# A nanobody against a putative acetyltransferase, residue by residue

The surface this nanobody covers spans helices, strands and loops of its target, a putative acetyltransferase. It mixes aromatic and aliphatic side chains with polar ones, many of them acidic. All structures and binding effects described here are computed, not measured.

Target sequence: MFHLRQANSADLLRNYEIWRTAVEATHHFLDAANRETIGKMVAEEYLPNAEFTVAVDDHDLPHAFLGTTEHHMDALFVHADSRGMGLGRLLLDSFRAGKDAVTVDVNEQNPDATGFYERLGFKVTSRSELDDQGRPYPILHLRWDRPKG

Starting nanobody: EVQLVESGGGLVQPGGSLRLSCAASGRTSRVFLMGWYRQAPGKGRELVAGIGAKTGRTGYADSVKGRFTISRDNAKNTLYLQMNSLRPEDTAVYYCAFLSVTRGPGDLSFKDYWGQGTLVTVSS

The two are predicted to dock like this:
């Protein structure tokens, strides 16, 4: 059984493991230098200084985390061993509650992520050929709109 | 896009004080960490102080702890560094930096934004 709560400092190492295992399982296109650089920023800067919602088990251990800004999903990661348990949807549904629209960006080279969001009602609205730093990692921009009626 | 402009540097005697300001413009909603860095002549750039944009958690280099205070004014979108009890070894160009979460490989990436720097000289 899983429930949601806000992350705290005791979750830092576990949330890093969530990120690391998820990326290793789904982002094979990411070269080792970029992965190391991103991982250092995640562990040392992002996780300690941003706010996250975590999905935790009956022992209060996180298995997934979500970071957001306003109506945009900045980060959604599920521990590789906990995939297929509905945790991404649980976090996303919590975020979408009370909102008419939300957005997310995904790597085009990670079709499993695109598939996940499309099955949950998101649509691709545009594509950037380069990432925000000008690197050749195309980004798909997705949007969900609350159904009318 | 975020633009940062530092001000407040100058010449000050040992034991004196200065207050640095960093005015931010543009879209700062995805910024999660703000900080001050410095670079002394012939040295690498080093972190001086940081503050979490959402958490308010502060951190300081050991060399400045107790003497410098980082703070922010969200209404003015401005980051400050209050520097007290200044020493000659604090002489450096001080840079304001904002770190945002952004799009990139791994569905998570980071972009840093830097000002042009402001010179602080501590000398008698």
């Amino acid at each position: 059984m899983f429930h949601l709560r806000q992350a705290n400092s005791a979750d830092l190492l576990r949330n890093y493991e969530i990120w690391r295992t998820a990326v290793e399982a789904t982002h094979h296109f990411l070269d080792a230098a970029n992965r190391e650089t991103i991982g250092k920023m995640v562990a040392e800067e992002y996780l300690p200084n941003a706010e996250f919602t975590v999905a935790v088990d009956d022992h209060d251990l996180p298995h997934a985390f979500l970071g957001t800004t306003e109506h945009h999903m900045d980060a959604l990661f599920v521990h590789a061993d906990s995939r297929g348990m509905g945790l991404g949807r649980l976090l996303l549904d919590s975020f979408r509650a009370g909102k008419d629209a939300v957005t997310v960006d995904v790597n085009e080279q990670n079709p499993d992520a695109t598939g996940f969001y499309e099955r949950l009602g998101f649509k691709v609205t545009s594509r950037s050929e380069l990432d925000d730093q000008g690197r050749p990692y195309p980004i798909l921009h997705l949007r969900w709109d609350r159904p009318k009626g | 896009e975020v633009q940062l402009v530092e001000s407040g540097g100058g010449l000050v005697q040992p034991g004196g004080s200065l207050r640095l300001s960093c005015a931010a413009s543009g879209r700062t909603s995805r910024v999660f960490l703000m900080g001050w860095y410095r670079q002394a002549p012939g040295k690498g750039r080093e972190l001086v102080a940081g503050i979490g944009a959402k958490t308010g958690r502060t951190g300081y280099a050991d060399s400045v702890k107790g003497r410098f205070t980082i703070s922010r004014d969200n209404a003015k979108n401005t980051l400050y560094l209050q520097m007290n009890s200044l020493r000659p070894e604090d002489t450096a160009v001080y840079y304001c930096a904002f770190l945002s979460v952004t799009r990139g490989p791994g569905d998570l990436s980071f972009k840093d934004y830097w000002g042009q720097g402001t010179l602080v000289t501590v000398s008698s």

Residues are numbered sequentially along each chain, not by an antibody scheme. The binder's three binding loops are CDR1, CDR2 and CDR3, and each mutant is made from, and compared with, the best design so far.

## CDR1 and the CDR3 loop

Q: What does L33H do in CDR1?

A: It is predicted to boost binding and is carried forward. Leucine and histidine both rest against target Asn49, so the contacts leave the gain unexplained, though a polar ring may suit that amide better.

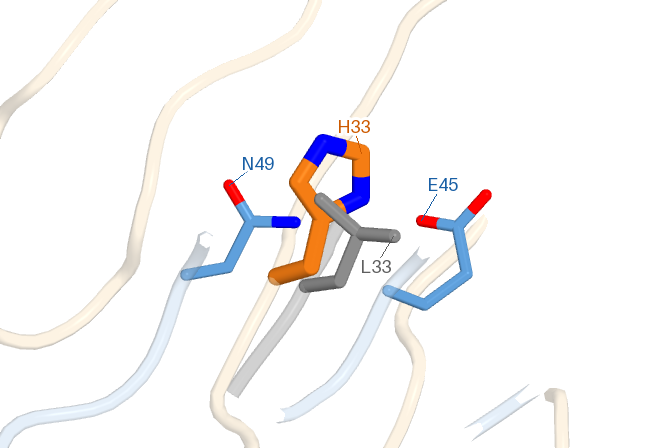
L33H beside target Glu45 and Asn49, with the old side chain gray, the new one orange and target residues blue. These views use one predicted model apiece and draw its polar contacts as dashes; some don't hold up in repeat predictions, and the text doesn't count them.

Q: How do G106T and L108W fare in CDR3?

A: Predicted affinity falls sharply, and both are discarded. Binder residue 106 loses its backbone hydrogen bond to target Asn107, while the tryptophan meets target Trp19 instead of leucine's partners, Tyr46 and Phe77. Added bulk at either position may displace the loop.

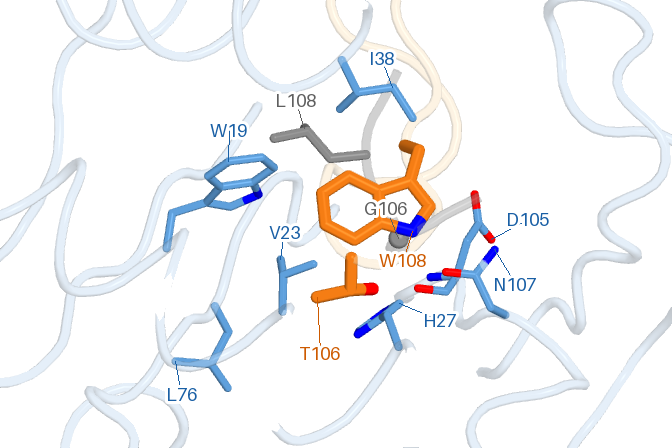
L108W and G106T with target Trp19, His27 and Asn107.

Q: What about F32N in CDR1 with V101I in CDR3?

A: This mutant ranks far lower and is dropped. Beforehand, binder Phe32 lies against target Glu45 and Tyr46, and binder Val101 against target Tyr46 and Asp74. The mutant cannot be placed reliably, so its contacts are unknown and neither mutation can be singled out.

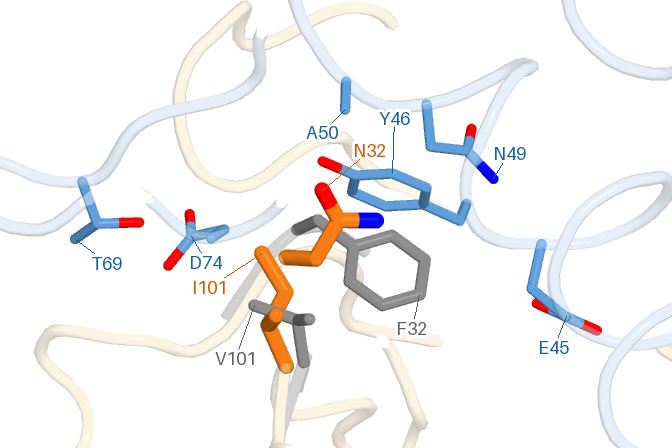
F32N and V101I with target Glu45, Tyr46 and Asp74.

Q: What happens with P105G and D107V, midway along CDR3?

A: Predicted affinity rises, and both stay. Binder Pro105 touches target Leu30, Arg135 and Tyr137, whereas glycine makes little contact. Valine gives up aspartate's hydrogen bonds to target His27 and Asn107, but nestles against target Val23, His27 and Leu30, its backbone bonding to Trp19. This partly greasy patch may prefer valine, although glycine's flexibility could also contribute.

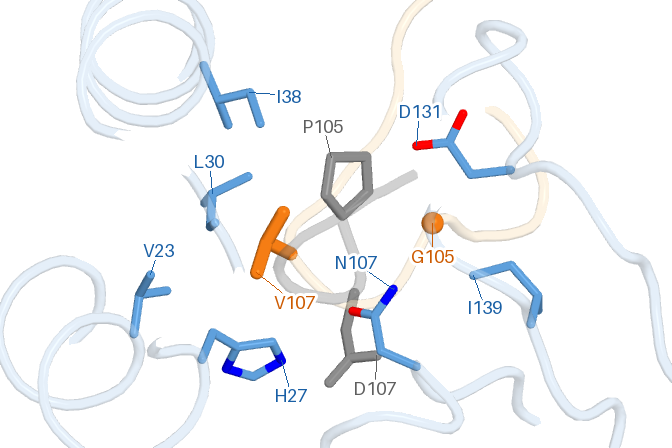
D107V and P105G with target Val23, His27, Leu30 and Asn107.

## CDR2 and the flanks of CDR3

Q: Does R57K in CDR2 make a difference?

A: The ranking is about level, so arginine stays. It donates a hydrogen bond to the backbone of target Pro48, while lysine finds no lasting partner. That bond seems to be worth little.

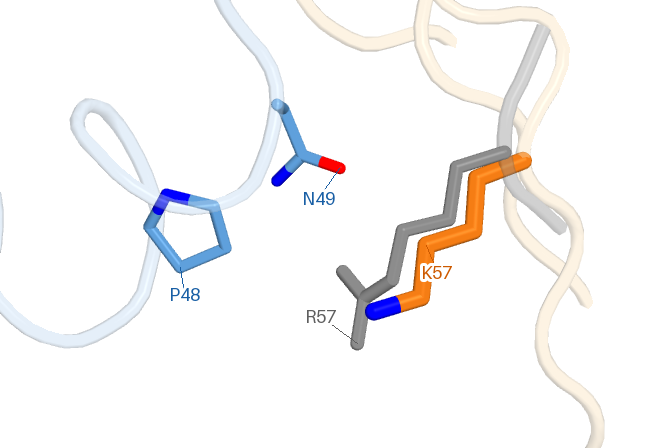
R57K near target Pro48 and Asn49.

Q: What comes of L99P and F110W, on opposite flanks of CDR3?

A: They are predicted to diminish binding greatly and are not kept. Proline only grazes leucine's partner, target Glu45. Tryptophan retains target Met41 but trades Val42 and Tyr46 for Ile38, and binder Leu108 leaves target Ala75 and Phe77. Either a constrained backbone or a larger ring could unsettle this hydrophobic cluster.

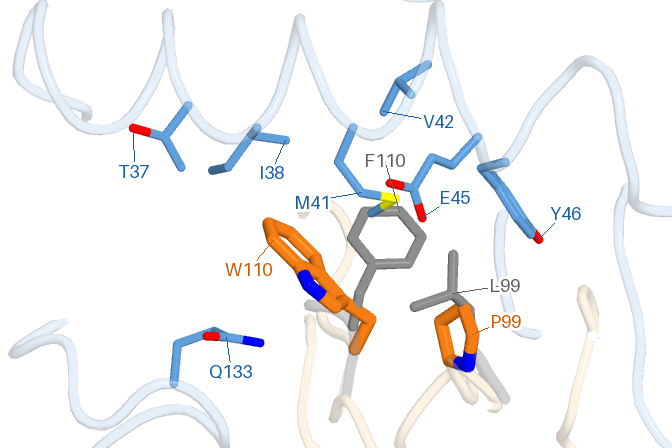
F110W and L99P with target Met41, Val42, Glu45 and Tyr46.

Q: What if R57K comes with T102G in CDR3?

A: The pair ranks higher and becomes the best design so far. The bond to target Pro48 disappears again, as does threonine's hydrogen bond to target Asp132. However, binder Gly104 and Gly106 gain backbone hydrogen bonds to target Asn107, and binder Arg103 settles against target Asp105. Since R57K alone is neutral, T102G is the likely cause, perhaps by letting the loop bend into place.

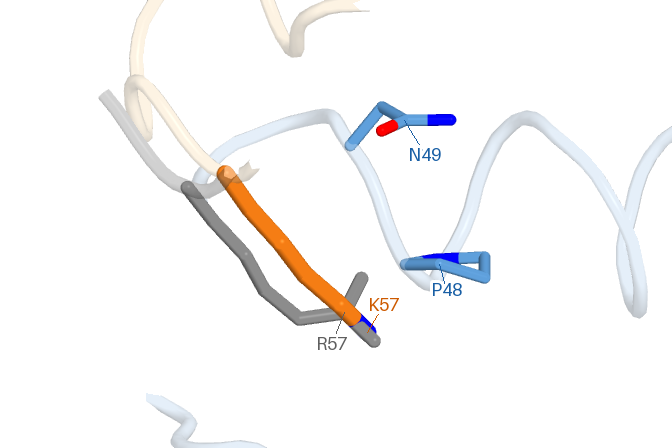
R57K, from this pair, near target Pro48 and Asn49.

## In and around the middle of CDR3

Q: How does S29K in CDR1 combine with G106I in CDR3?

A: Predicted affinity falls, and neither is kept. Lysine adds a salt bridge to target Glu70, and isoleucine contacts target His27, Phe29 and Asn107. But binder residues 104 and 106 lose their backbone bonds to that asparagine, which may outweigh the additions.

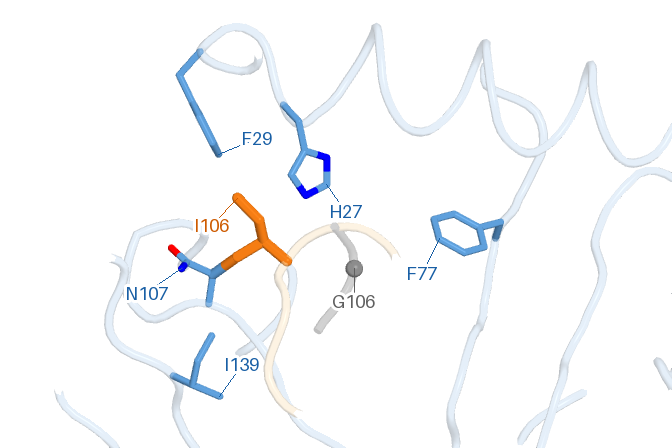
G106I with target His27, Phe29 and Asn107.

Q: What does G105L do in CDR3?

A: It ranks far lower, so glycine stays. Both residues only brush the target, so leucine earns little for its size. Meanwhile binder Gly104 and Leu108 lose backbone bonds to target Asn107 and Arg135, respectively, suggesting a distorted loop.

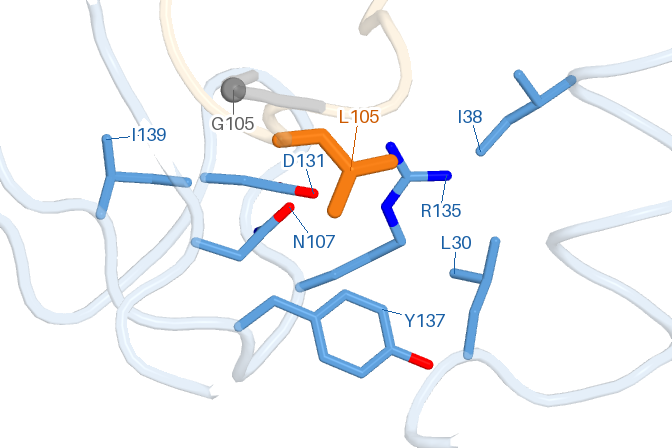
G105L with target Ile38, Asn107, Arg135 and Ile139.

Q: Where do the CDR3 mutations L99F and L108V lead?

A: The mutant ranks lower and is set aside. Phenylalanine fails to hold leucine's contact with target Glu45. The shorter valine still reaches target Tyr46 and Phe77, but loses Ala75 and the backbone bond to Arg135. Both swaps preserve hydrophobic character, so shape probably matters at one or both sites.

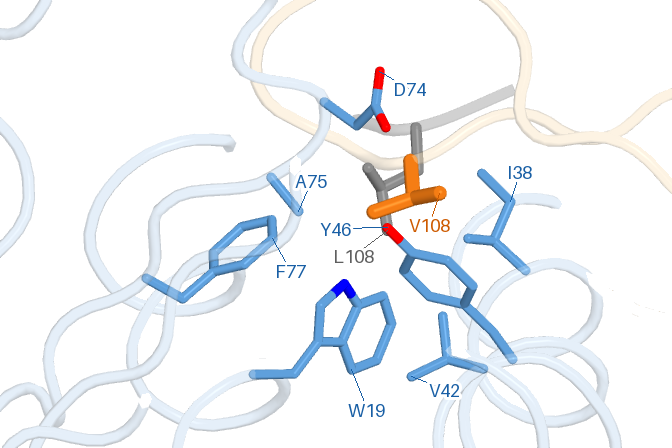
L108V with target Tyr46, Ala75 and Phe77.

Q: What about G52R in CDR2 with S109A in CDR3?

A: Predicted affinity holds roughly steady, and the pair is not adopted. Where glycine scarcely reaches the target, arginine bonds to the target's Pro48 backbone, touches Asn49 and forms a salt bridge with Glu51. Alanine stays against target Asp132 and Gln133 but lacks serine's hydrogen bonds to them. Gain and loss may cancel, or both may be small.

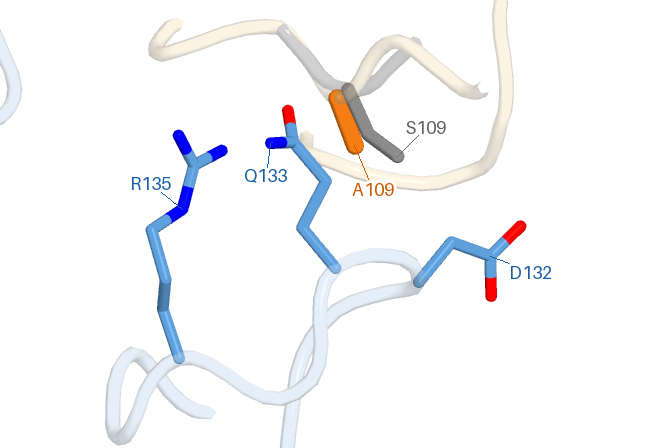
S109A with target Asp132, Gln133 and Arg135.

Q: How does CDR3 respond to L99G and G104K?

A: Predicted affinity falls steeply, and both are dropped. Binder residue 99 lets go of target Glu45. The lysine engages target Asp131, Asp132 and His141, but neither it nor binder Gly106 keeps a backbone bond to target Asn107. The loop may be drawn into a less favorable position.

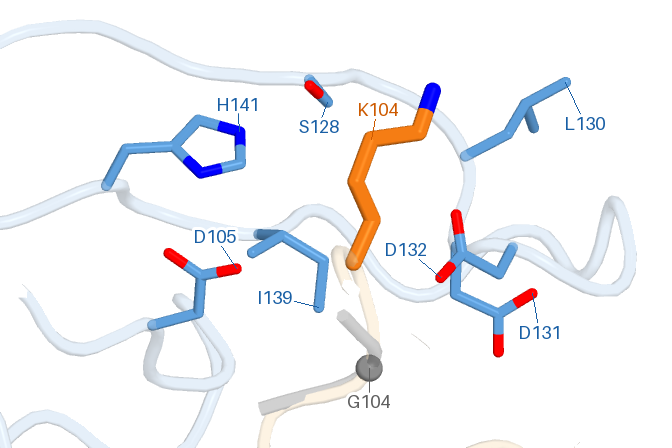
G104K with target Asp131, Asp132 and His141.

Q: What does G106I do by itself?

A: It is predicted to diminish binding, so glycine remains. Isoleucine lies against target Phe29, Leu30, Asn107 and Tyr137, yet the backbone bonds from binder residues 104 and 106 to target Asn107 vanish again. This mutation is unfavorable even without S29K, probably because a side chain here disturbs the backbone's fit.

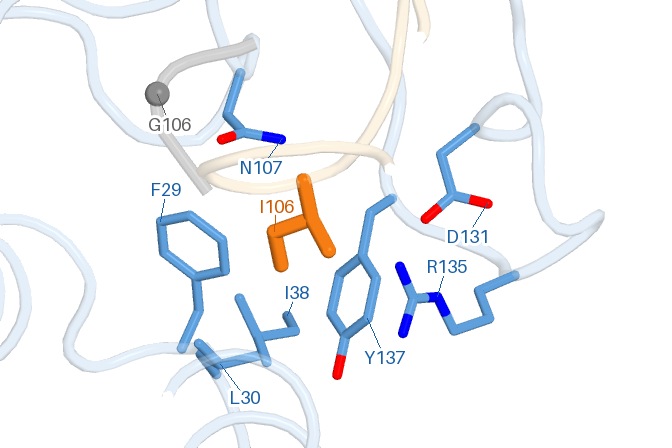
G106I with target Phe29, Leu30, Asn107 and Tyr137, the old binder overlaid on the new pose.

Q: And R30L in CDR1 with G106V in CDR3?

A: The mutant ranks far lower and is discarded. Leucine keeps arginine's contact with target Thr69 but cannot form its salt bridge to Asp74. Valine touches target Phe29, Leu30 and Tyr137, while the same two backbone bonds are lost. Either mutation could contribute to the drop.

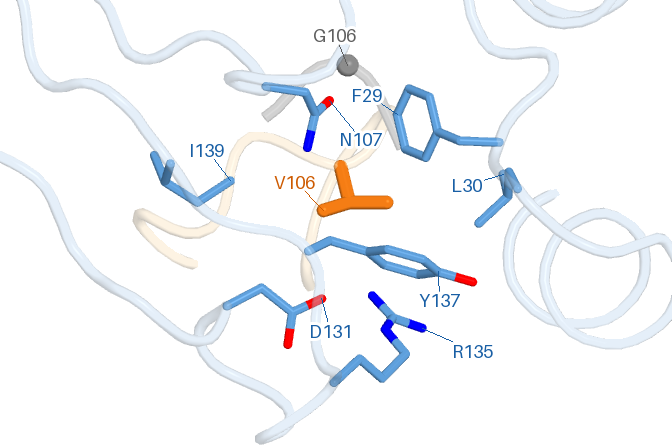
G106V with target Phe29, Leu30 and Tyr137, the old binder overlaid on the new pose.

## Across the three loops

Q: What is the effect of K54R in CDR2?

A: The ranking hardly moves, and lysine stays. Both positive side chains lie against target Glu51. Arginine adds a hydrogen bond to the backbone of target Thr68, with no evident benefit.

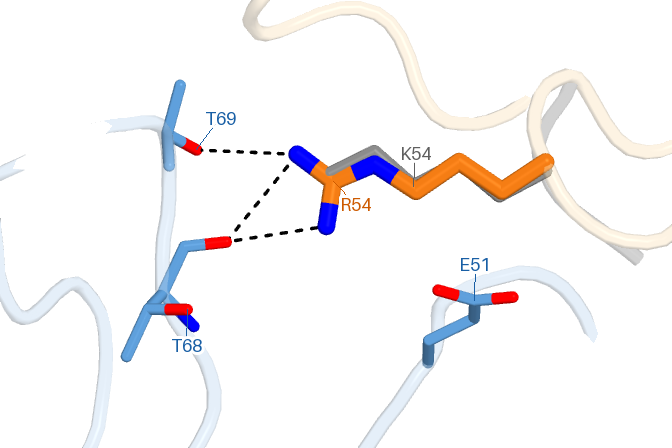
K54R with target Glu51, Thr68 and Thr69.

Q: How does H33R fare in CDR1?

A: Predicted binding is essentially unchanged, so histidine stays. Arginine preserves the contact with target Asn49 and adds a salt bridge to Glu45. The cost of stripping water from both charges may offset their attraction.

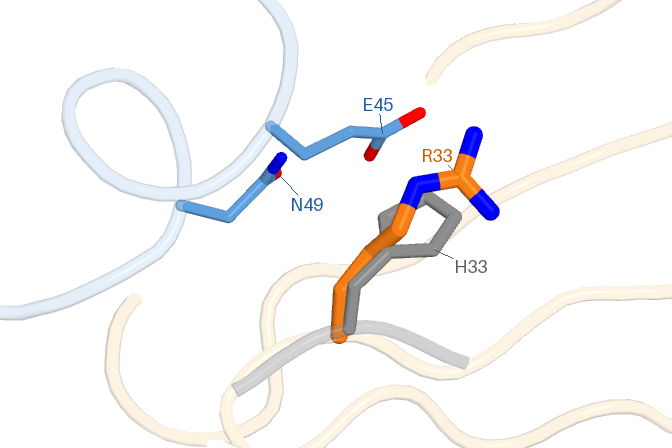
H33R with target Glu45 and Asn49.

Q: What follows from G52F in CDR2 and G104D in CDR3?

A: They are predicted to diminish binding greatly and are dropped. Beforehand, binder Gly52 grazes target Asn49 and binder Gly104 bonds to target Asn107; the mutant yields no trustworthy arrangement to compare. Repulsion from target Asp105, Asp131 and Asp132 is plausible, but so is trouble from the bulky phenylalanine.

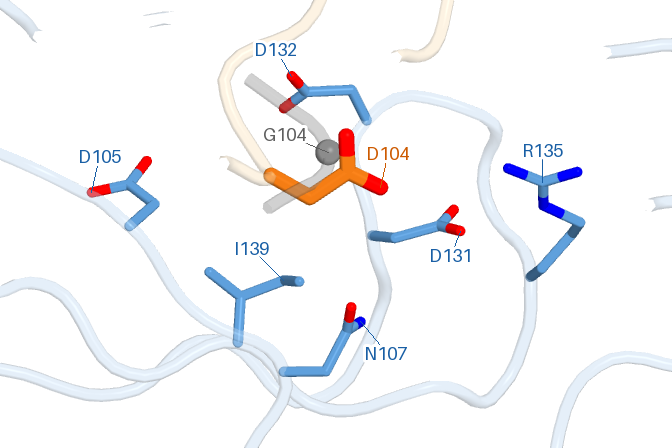
G104D with target Asp105, Asn107, Asp131 and Asp132.

Q: What do V101M and G102N do in CDR3?

A: Predicted affinity falls, and neither is adopted. Methionine keeps valine's partners, target Tyr46 and Asp74, and asparagine makes fuller contact with target Asp132 than glycine does. However, binder Gly104 loses its bond to target Asn107, and binder Ser109 its bond to target Asp132, hinting that extra bulk shifts the loop.

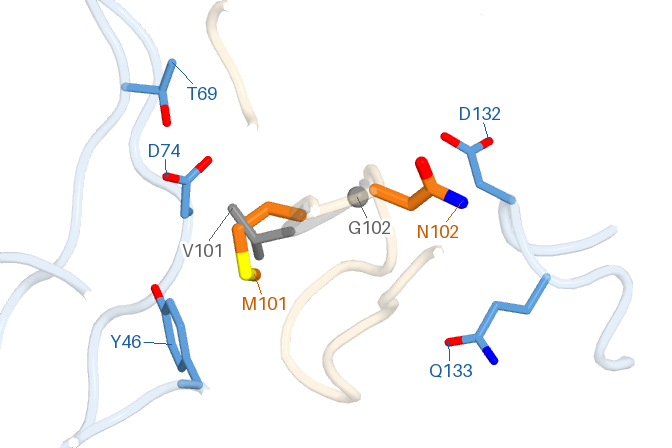
V101M and G102N with target Tyr46, Asp74 and Asp132.

## The whole interface

The best design overall carries L33H, R57K, T102G, P105G and D107V. It ranks far higher than the starting nanobody, and its interface is predicted with confidence.

Final sequence: EVQLVESGGGLVQPGGSLRLSCAASGRTSRVFHMGWYRQAPGKGRELVAGIGAKTGKTGYADSVKGRFTISRDNAKNTLYLQMNSLRPEDTAVYYCAFLSVGRGGGVLSFKDYWGQGTLVTVSS

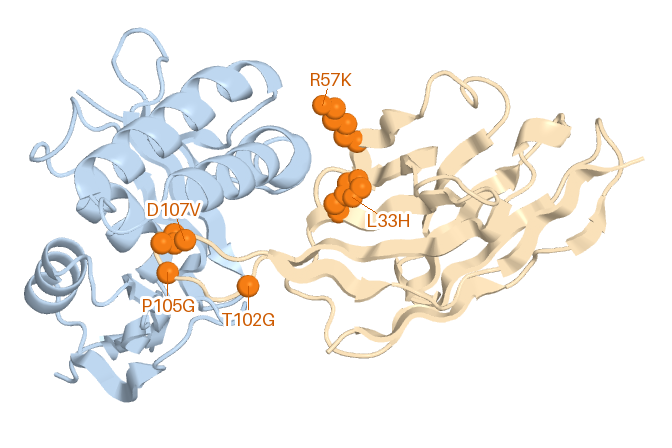
The final complex, with the target pale blue, the binder pale orange and side chains that differ from the start as orange spheres.

The predictions favor a CDR3 whose backbone can approach target Asn107. That means glycine at binder positions 104 and 106, which make the hydrogen bonds, and at 102 and 105, which probably help the loop turn.

They also favor well-fitted hydrophobic side chains. Binder Val107 ends up against target Phe29, Leu30 and Tyr137, while binder Phe32, Val101, Leu108 and Phe110 surround target Tyr46, and binder Leu99 meets target Glu45. Binder Arg30 and Arg103 supply positive charges for target Asp74 and Asp105. Their individual worth is uncertain, since Arg103 is never mutated and the others change only in pairs.

Elsewhere on the binder, position 33 does better with histidine or arginine than with leucine, and 54 and 57 accept lysine or arginine. What the predictions most consistently discourage is bulk in place of the CDR3 glycines, even when it adds contacts, at the expense of backbone hydrogen bonds to target Asn107.